# Swaps in a minibinder against a Xylariales AA1-like protein

A tryptophan in a loop stands out at this binding site, next to a strand that can pair with a binder's backbone. The target is an AA1-like domain-containing protein from Xylariales, and the binder has 77 residues. Every structure and binding outcome here comes from computation rather than experiment.

Target sequence: MFFKLLTLAAATTAATIPRDALVPSAEYIWQVTSWQAGLSHGNPEAPITAWYAFSISAAEFGDNSSHIPAFAARCTGDADGRPLSSNLSSCSFETTGSASESIVSARVLPNDEFSQAHIAVYYVLHSDDETKTTRNFTVTIVEDWARERPPHNFTVKPDEVEI

Starting binder: MKKGLKLKFLKPVESKDFEKVMEKSLELAKKKYILPEEEVKEIAKKYNIEVEVIEGGSSINYFYDSEEKKLIVEIPL

Here is the predicted structure of the unmutated complex.
């Protein structure tokens, strides 16, 4: 009898909770600290390259149904070519992460605006539970080429993206 | 009316202007095997870019403060 399967479909009428009622006052943001990035060459004959070094972190976010663990990572890398760009480079976690298989990575994006660094950061979060779900967060940092001092710290708001 | 806020947006440096200053600076440096600070400053002045030269590092580095329109050039000792 297929009527049992039809009643299972009717049970999917569980109420949807308004988004603003779930997290009315907080947003998921990442902190960038110790931002450094520059344009460089070792001698006048060498092509211009770019380099970056920064720390990026997030506080624990969400509730039991959509929990995102805290992370802290150090991202470094180099880029060359015209336009300047790079492949993905893995960031190093600075603290013991709660999501053991998660990855933070960064790369220099090719772009026409040479006066600022354009760096994509990717956070791939692997669930620890039986569902084995993967969530992907990304942001493009657009920030000045800057020395470590004076300190250059800011926040960025990542987007969650689908595979 | 908000002069401080307006100063931040009145004349942002175009990406092409920064690139031109960088290219000319490299061209001059190739001819002299050093960065000719005064000539770079004169080129940057044409684009309304301030230049500050500092000592440090192991290679020539360029940084740019877009709010102050300031190119920082770091030169090894």

The binder's third strand runs along target Leu39 to His41 and reaches that tryptophan, Trp145. Its first helix lies against target Phe114 and the loop around Pro44. Each variant makes swaps in the current lead, the best binder so far.

## S66M

Problem: Binder Ser66, in a loop, hydrogen-bonds to target Asp144 through both side chain and backbone. Would S66M be expected to raise or lower binding?

Solution: Lower it, most likely, and by a lot. The variant has no reliable modelled placement on the target. Methionine cannot replace the hydroxyl's hydrogen bond, and probably puts greasy bulk beside a carboxylate that needs a polar partner.

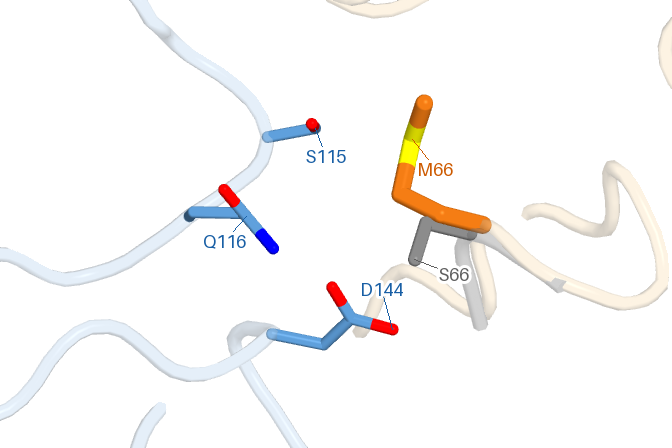
S66M near target Ser115, Gln116 and Asp144, with the old side chain gray, the new one orange and target residues blue. Here and below, any dashes link polar atoms that lie close in one sampled model; the text goes by what most predictions agree on, which may be fewer bonds.

## L5I

Problem: Leu5, in the binder's first strand, makes no consistent target contact. True or false: L5I is predicted to outperform the current lead.

Solution: True, it comes out ahead and becomes the lead. Ile5 also stays off the target. Binder Lys30 gains a salt bridge to target Glu45, while binder Ser15, Leu26 and Ala29 lose packing on target Glu113, Ile48 and Pro44, respectively. Isoleucine's branched side chain suits strands, so the benefit may come through the binder's own fold.

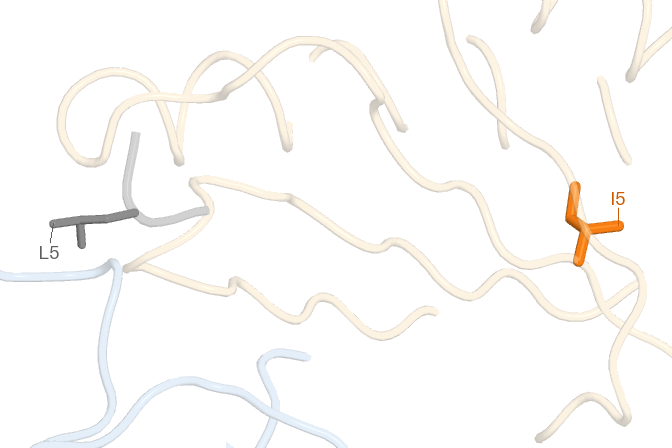
L5I, with the old binder overlaid on the new pose and no target residue near enough to draw.

## F63E/S66H

Problem: Binder Phe63, on the third strand, fills a patch formed by target Ala37, Gly38, Trp51, Trp145, Ala146 and Arg147. Ser66 bonds to target Asp144. Is F63E/S66H modelled as a stronger binder than the lead, or a weaker one?

Solution: A much weaker one. Glu63 packs only against Ala146 and sits near the like charge of target Glu148. His66 bonds to Asp144 and target Gln116, but the Lys30 salt bridge disappears, as do hydrogen bonds from binder Ile60 and Asn61. Trading the ring for a charge is the likelier culprit, though neither swap is tested alone.

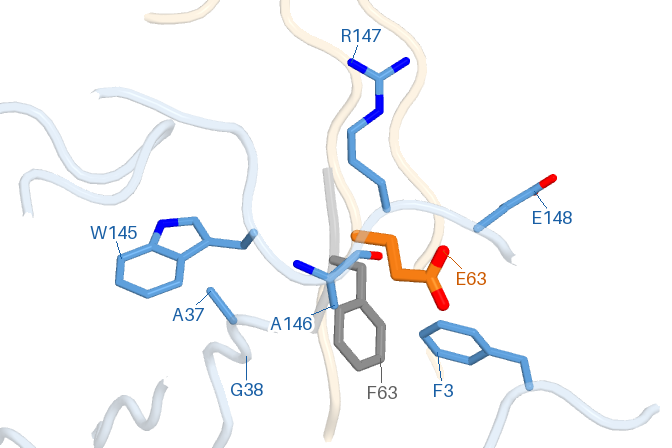
F63E near target Ala37, Trp145, Ala146, Arg147 and Glu148.

## F18T/I60T/F63I

Problem: Phe18, on the binder's first helix, rests on target Leu39, Phe114 and Ser115. Ile60 makes backbone bonds to target Ser40 and His41 and packs against His41 and Pro44. Phe63 covers the tryptophan patch. Should F18T/I60T/F63I be considered a predicted gain in binding?

Solution: No, it loses heavily, and no convincing complex emerges. All three side chains shrink and two become polar, which probably removes too much hydrophobic surface.

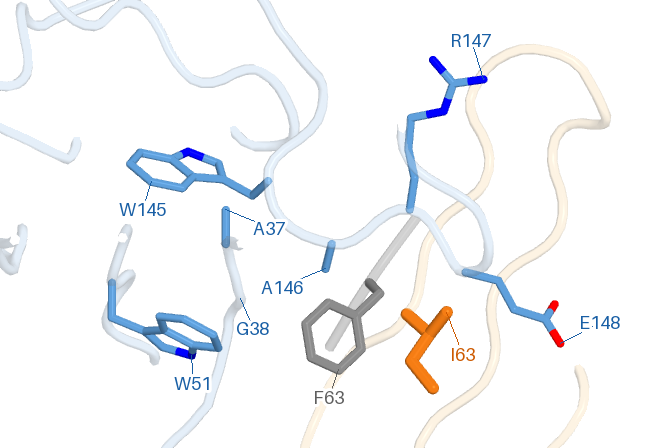
F63I near target Ala37, Trp51, Trp145 and Arg147.

## F18Y/Y62F/E67R

Problem: Binder Tyr62 pairs its backbone with target Leu39, packs against Leu39, His41 and Ile48, and hydrogen-bonds to His41. Phe18 lies by target Phe114, and loop residue Glu67 grazes target Asp144. Classify the predicted effect of F18Y/Y62F/E67R on binding as increased, decreased or unchanged.

Solution: Sharply decreased, with the binder's position left uncertain. Phe62 lacks the hydroxyl for bonding to His41, while Tyr18 adds one in a largely greasy spot. Either could outweigh any attraction between Arg67 and Asp144.

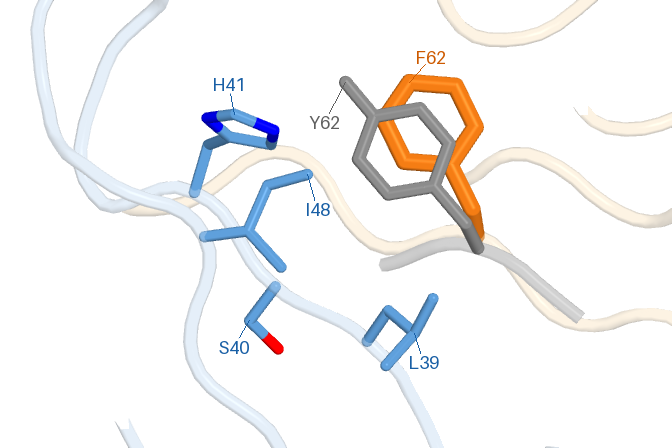
Y62F near target Leu39, Ser40, His41 and Ile48.

## S58H/S59Q/F63P

Problem: Binder loop residues Ser58 and Ser59 brush target Gly42, and Ser59 also skims Ser40 and His41. Phe63 lies against both target tryptophans. Does S58H/S59Q/F63P leave predicted affinity intact?

Solution: No, predicted affinity drops steeply, and no dependable pose remains. Proline removes the aromatic ring and, lacking a backbone NH, tends to disrupt strands. That could suffice, although the bulkier loop residues may contribute.

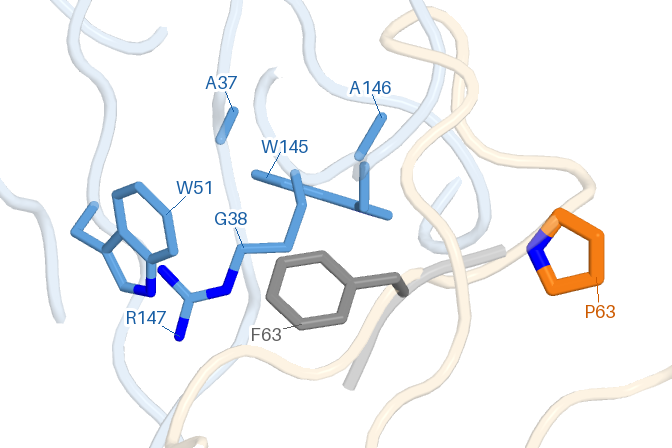
F63P, overlaid on the earlier design's pose, near target Gly38, Trp51, Trp145 and Arg147.

## F18Y/Y64A/E74N

Problem: Binder Tyr64 leans on target Ser115 and shares a backbone hydrogen bond with Trp145. Glu74, on the fourth strand, forms a salt bridge with target Arg147. Phe18 touches target Leu39, Phe114 and Ser115. Would F18Y/Y64A/E74N be expected to raise or lower binding?

Solution: Lower it greatly, most likely. The modelled binder finds no clear seat. Alanine gives up the ring and asparagine the charge, plausibly loosening both sides of the Trp145 loop. Tyr18 again appears only with other swaps, so its share is unknown.

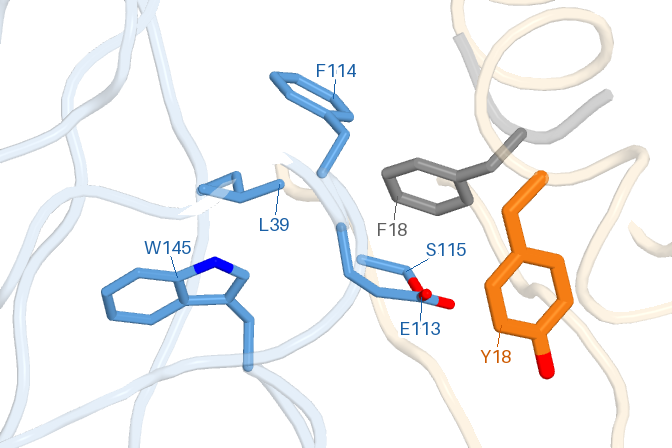
F18Y near target Leu39, Phe114, Ser115 and Trp145.

## F18L/I54F

Problem: Binder Phe18 packs against target Leu39, Phe114 and Ser115, while loop residue Ile54 has no lasting target contact in the current lead. True or false: F18L/I54F is predicted to outperform that lead.

Solution: True, and both swaps are carried forward. Leu18 packs only against Ser115, and Phe54 makes no regular contact, so the contacts do not explain the gain. Leucine stays hydrophobic and suits helices, which may help, but neither swap can be credited alone.

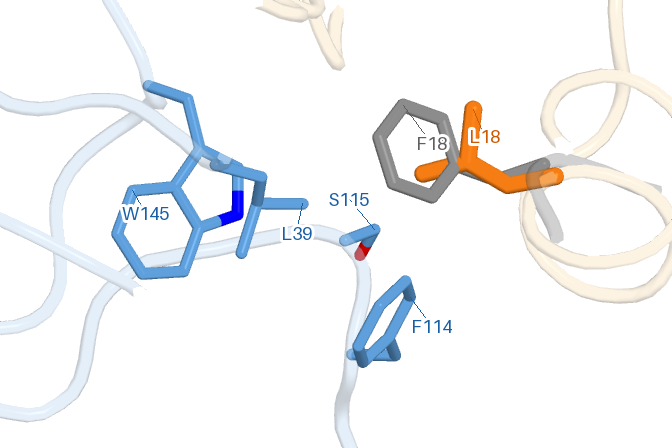
F18L near target Leu39, Phe114, Ser115 and Trp145.

## S15A/S25A/N48G

Problem: On the binder's first helix, Ser15 just reaches target Ser115 and Ser25 has no stable contact. Nor does Asn48, in a binder loop. Is S15A/S25A/N48G modelled as a stronger binder than the lead, or a weaker one?

Solution: A stronger one, and it takes over as lead. The swapped residues add no contacts, and binder Met22 loses its packing on target Ile48. Alanine favors helices and glycine eases tight turns, so together they may steady the fold.

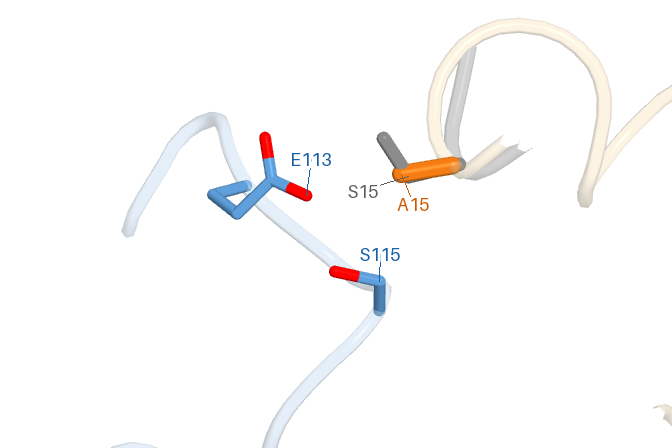
S15A near target Glu113 and Ser115.

## L26F

Problem: Leu26, on the binder's first helix, nestles against target His41 and Pro44. Should L26F be considered a predicted gain in binding?

Solution: No, the predicted loss is large. Phe26 touches the same residues, but binder Lys30 stops packing on Pro44. The space seems fitted to leucine, and a rigid ring may nudge the helix out of place.

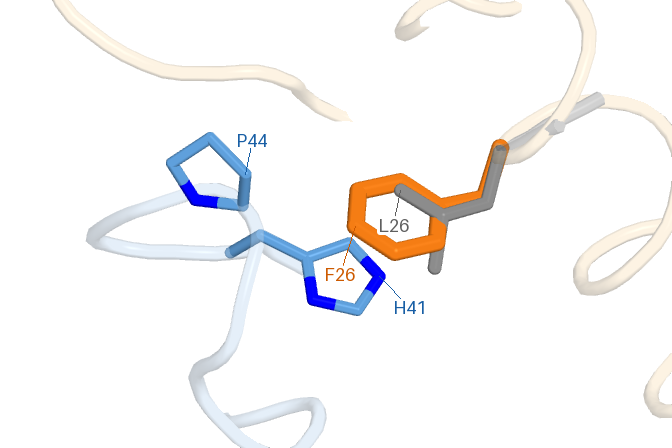
L26F near target His41 and Pro44.

## K30F/F63W

Problem: Binder Lys30 rests on target Pro44 and forms a salt bridge with Glu45. Phe63 sits among target Gly38, Trp51 and Trp145. Classify the predicted effect of K30F/F63W on binding as increased, decreased or unchanged.

Solution: Strongly decreased, leaving no trustworthy docked structure. Phe30 cannot form the salt bridge, and Trp63 may be too large for its patch. Either could be responsible.

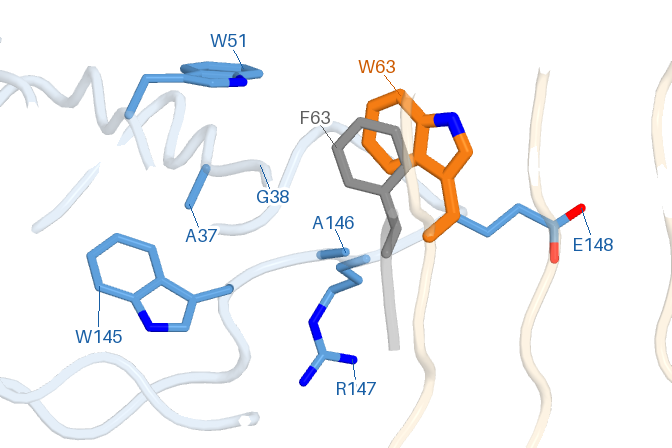
F63W near target Gly38, Trp51, Trp145 and Arg147.

## Y64I/E74L

Problem: Binder Tyr64 contacts target Ser115 and the Trp145 backbone, and Glu74 pairs with target Arg147. Does Y64I/E74L leave predicted affinity intact?

Solution: No, predicted affinity falls a long way, and the pose becomes doubtful. Isoleucine suits a strand but lacks tyrosine's reach, and leucine offers arginine no opposite charge. Hydrophobicity alone appears insufficient for this pair.

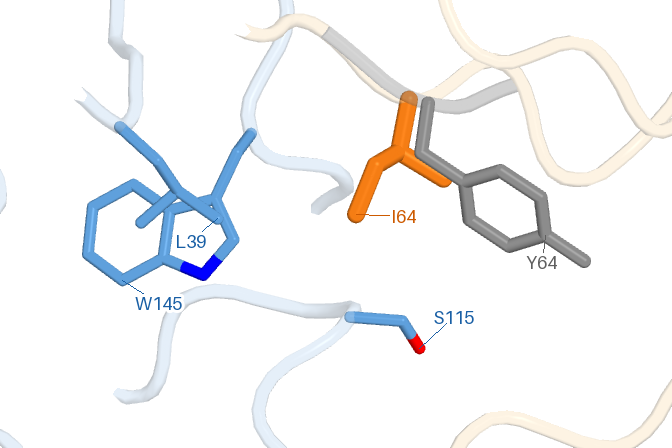
Y64I near target Leu39, Ser115 and Trp145.

## Y64F/E74Q

Problem: Binder Tyr64 lays its ring against target Ser115, and Glu74 offsets the charge of target Arg147. Would the conservative pair Y64F/E74Q be expected to raise or lower binding?

Solution: Lower it considerably, most likely. Phe64 keeps the backbone bond to Trp145 but leaves Ser115, and Gln74 loses Arg147, against which binder Phe54 and Ile72 now pack. Binder Lys30 trades its salt bridge for simple packing on target Glu45, and Ser66 loses a bond to target Gln116. The hydroxyl, the charge or both probably matter, but positions 64 and 74 have only changed together.

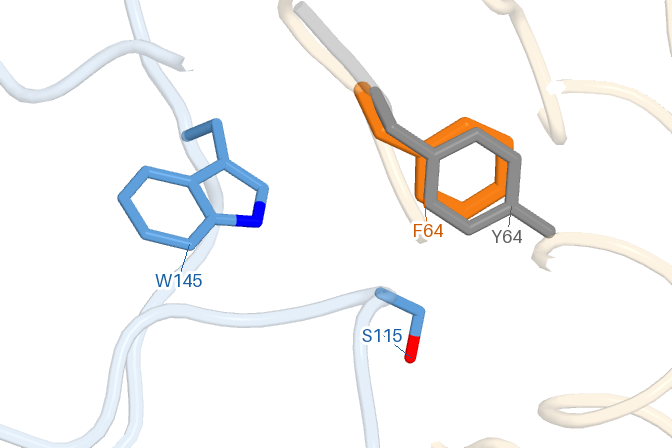
Y64F near target Ser115 and Trp145.

## A15I/I60H/F63W

Problem: Binder Ala15 lightly touches target Ser115. Ile60 bonds through its backbone to target Ser40 and His41 and packs on Pro44, and Phe63 occupies the tryptophan patch. True or false: A15I/I60H/F63W is predicted to outperform the lead.

Solution: False, it falls far short, with no credible binding arrangement. Trp63 again suggests crowding, but Ile15 suits a helix less than alanine does, and His60 brings polarity next to Pro44. The cause cannot be singled out.

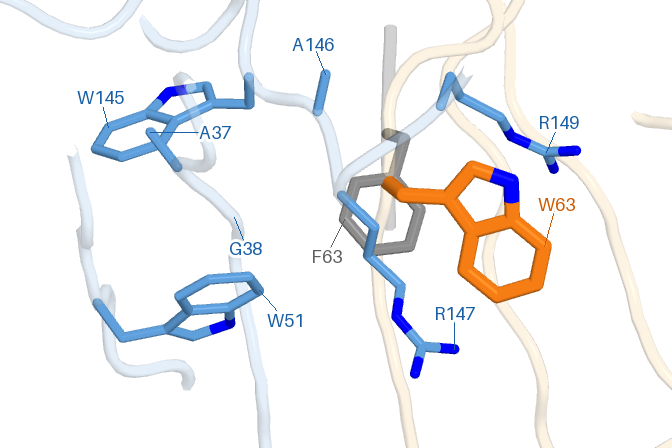
F63W near target Ala37, Trp51, Trp145 and Arg147.

## L26A

Problem: Binder Leu26 spans target His41 and Pro44. Is L26A modelled as a stronger binder than the lead, or a weaker one?

Solution: A weaker one. Ala26 keeps Pro44 but no longer reaches His41. New packing by binder Met22 on target Ile48 and Lys30 on target Glu45 does not compensate. Alanine probably underfills a space that phenylalanine, at greater cost, overfills.

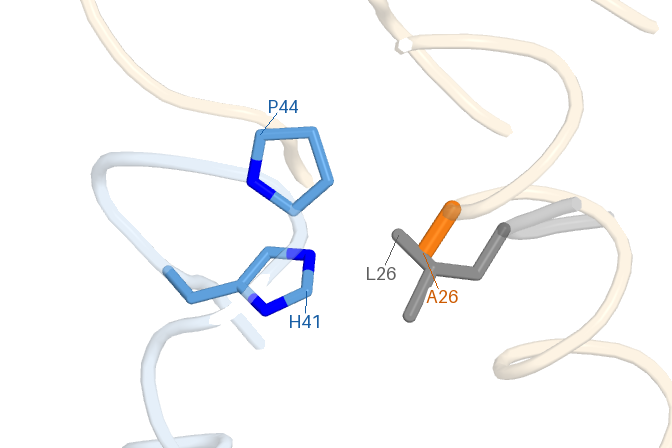
L26A near target His41 and Pro44.

## E19D

Problem: Glu19, on the binder's first helix, lies against target Phe114. Should E19D be considered a predicted gain in binding?

Solution: No, it loses ground. Asp19 retains both the charge and the Phe114 contact, so the contacts offer no explanation. Aspartate is shorter and less suited to helices, which may account for the loss.

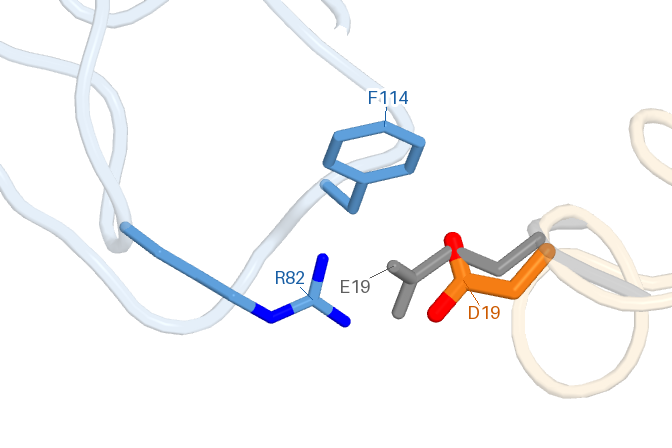
E19D near target Arg82 and Phe114.

## What the target wants

The best design carries L5I/S15A/F18L/S25A/N48G/I54F. It has a confidently modelled interface and is predicted to bind far better than the starting binder.

Final binder: MKKGIKLKFLKPVEAKDLEKVMEKALELAKKKYILPEEEVKEIAKKYGIEVEVFEGGSSINYFYDSEEKKLIVEIPL

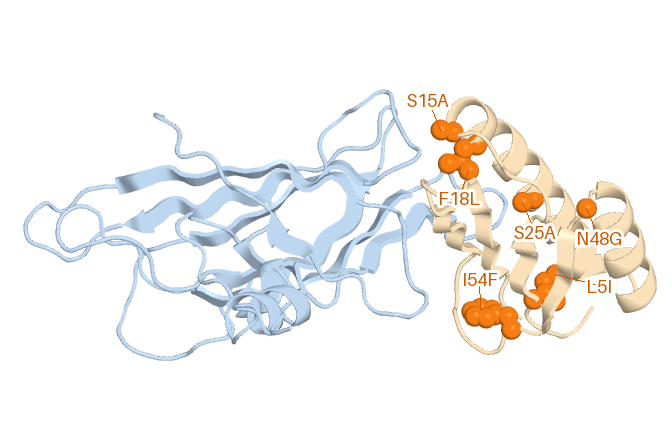
The final complex, with the target pale blue, the binder pale orange and side chains that differ from the start as orange spheres.

The predictions favor a binder strand, residues 60 to 64, whose backbone bonds to target Leu39 to His41 and to Trp145. They favor keeping Ile60 by Pro44, Tyr62 by His41, Phe63 against both tryptophans and Tyr64 by Ser115, although these positions were only changed alongside others. Small, polar Ser66 suits target Asp144, while Lys30 and Glu74 supply opposite charges for target Glu45 and Arg147.

On the helix, the favored design has medium-sized hydrophobic side chains at binder positions 18, 22 and 26, and glutamate rather than aspartate at 19, against target Phe114. The predictions argue against methionine at 66, a ring or a very small side chain at 26, and combinations that replace Phe63 or remove either salt bridge. The modelled gains come from swaps at the edge of the interface or away from it, which may support the fold while leaving the central strand intact.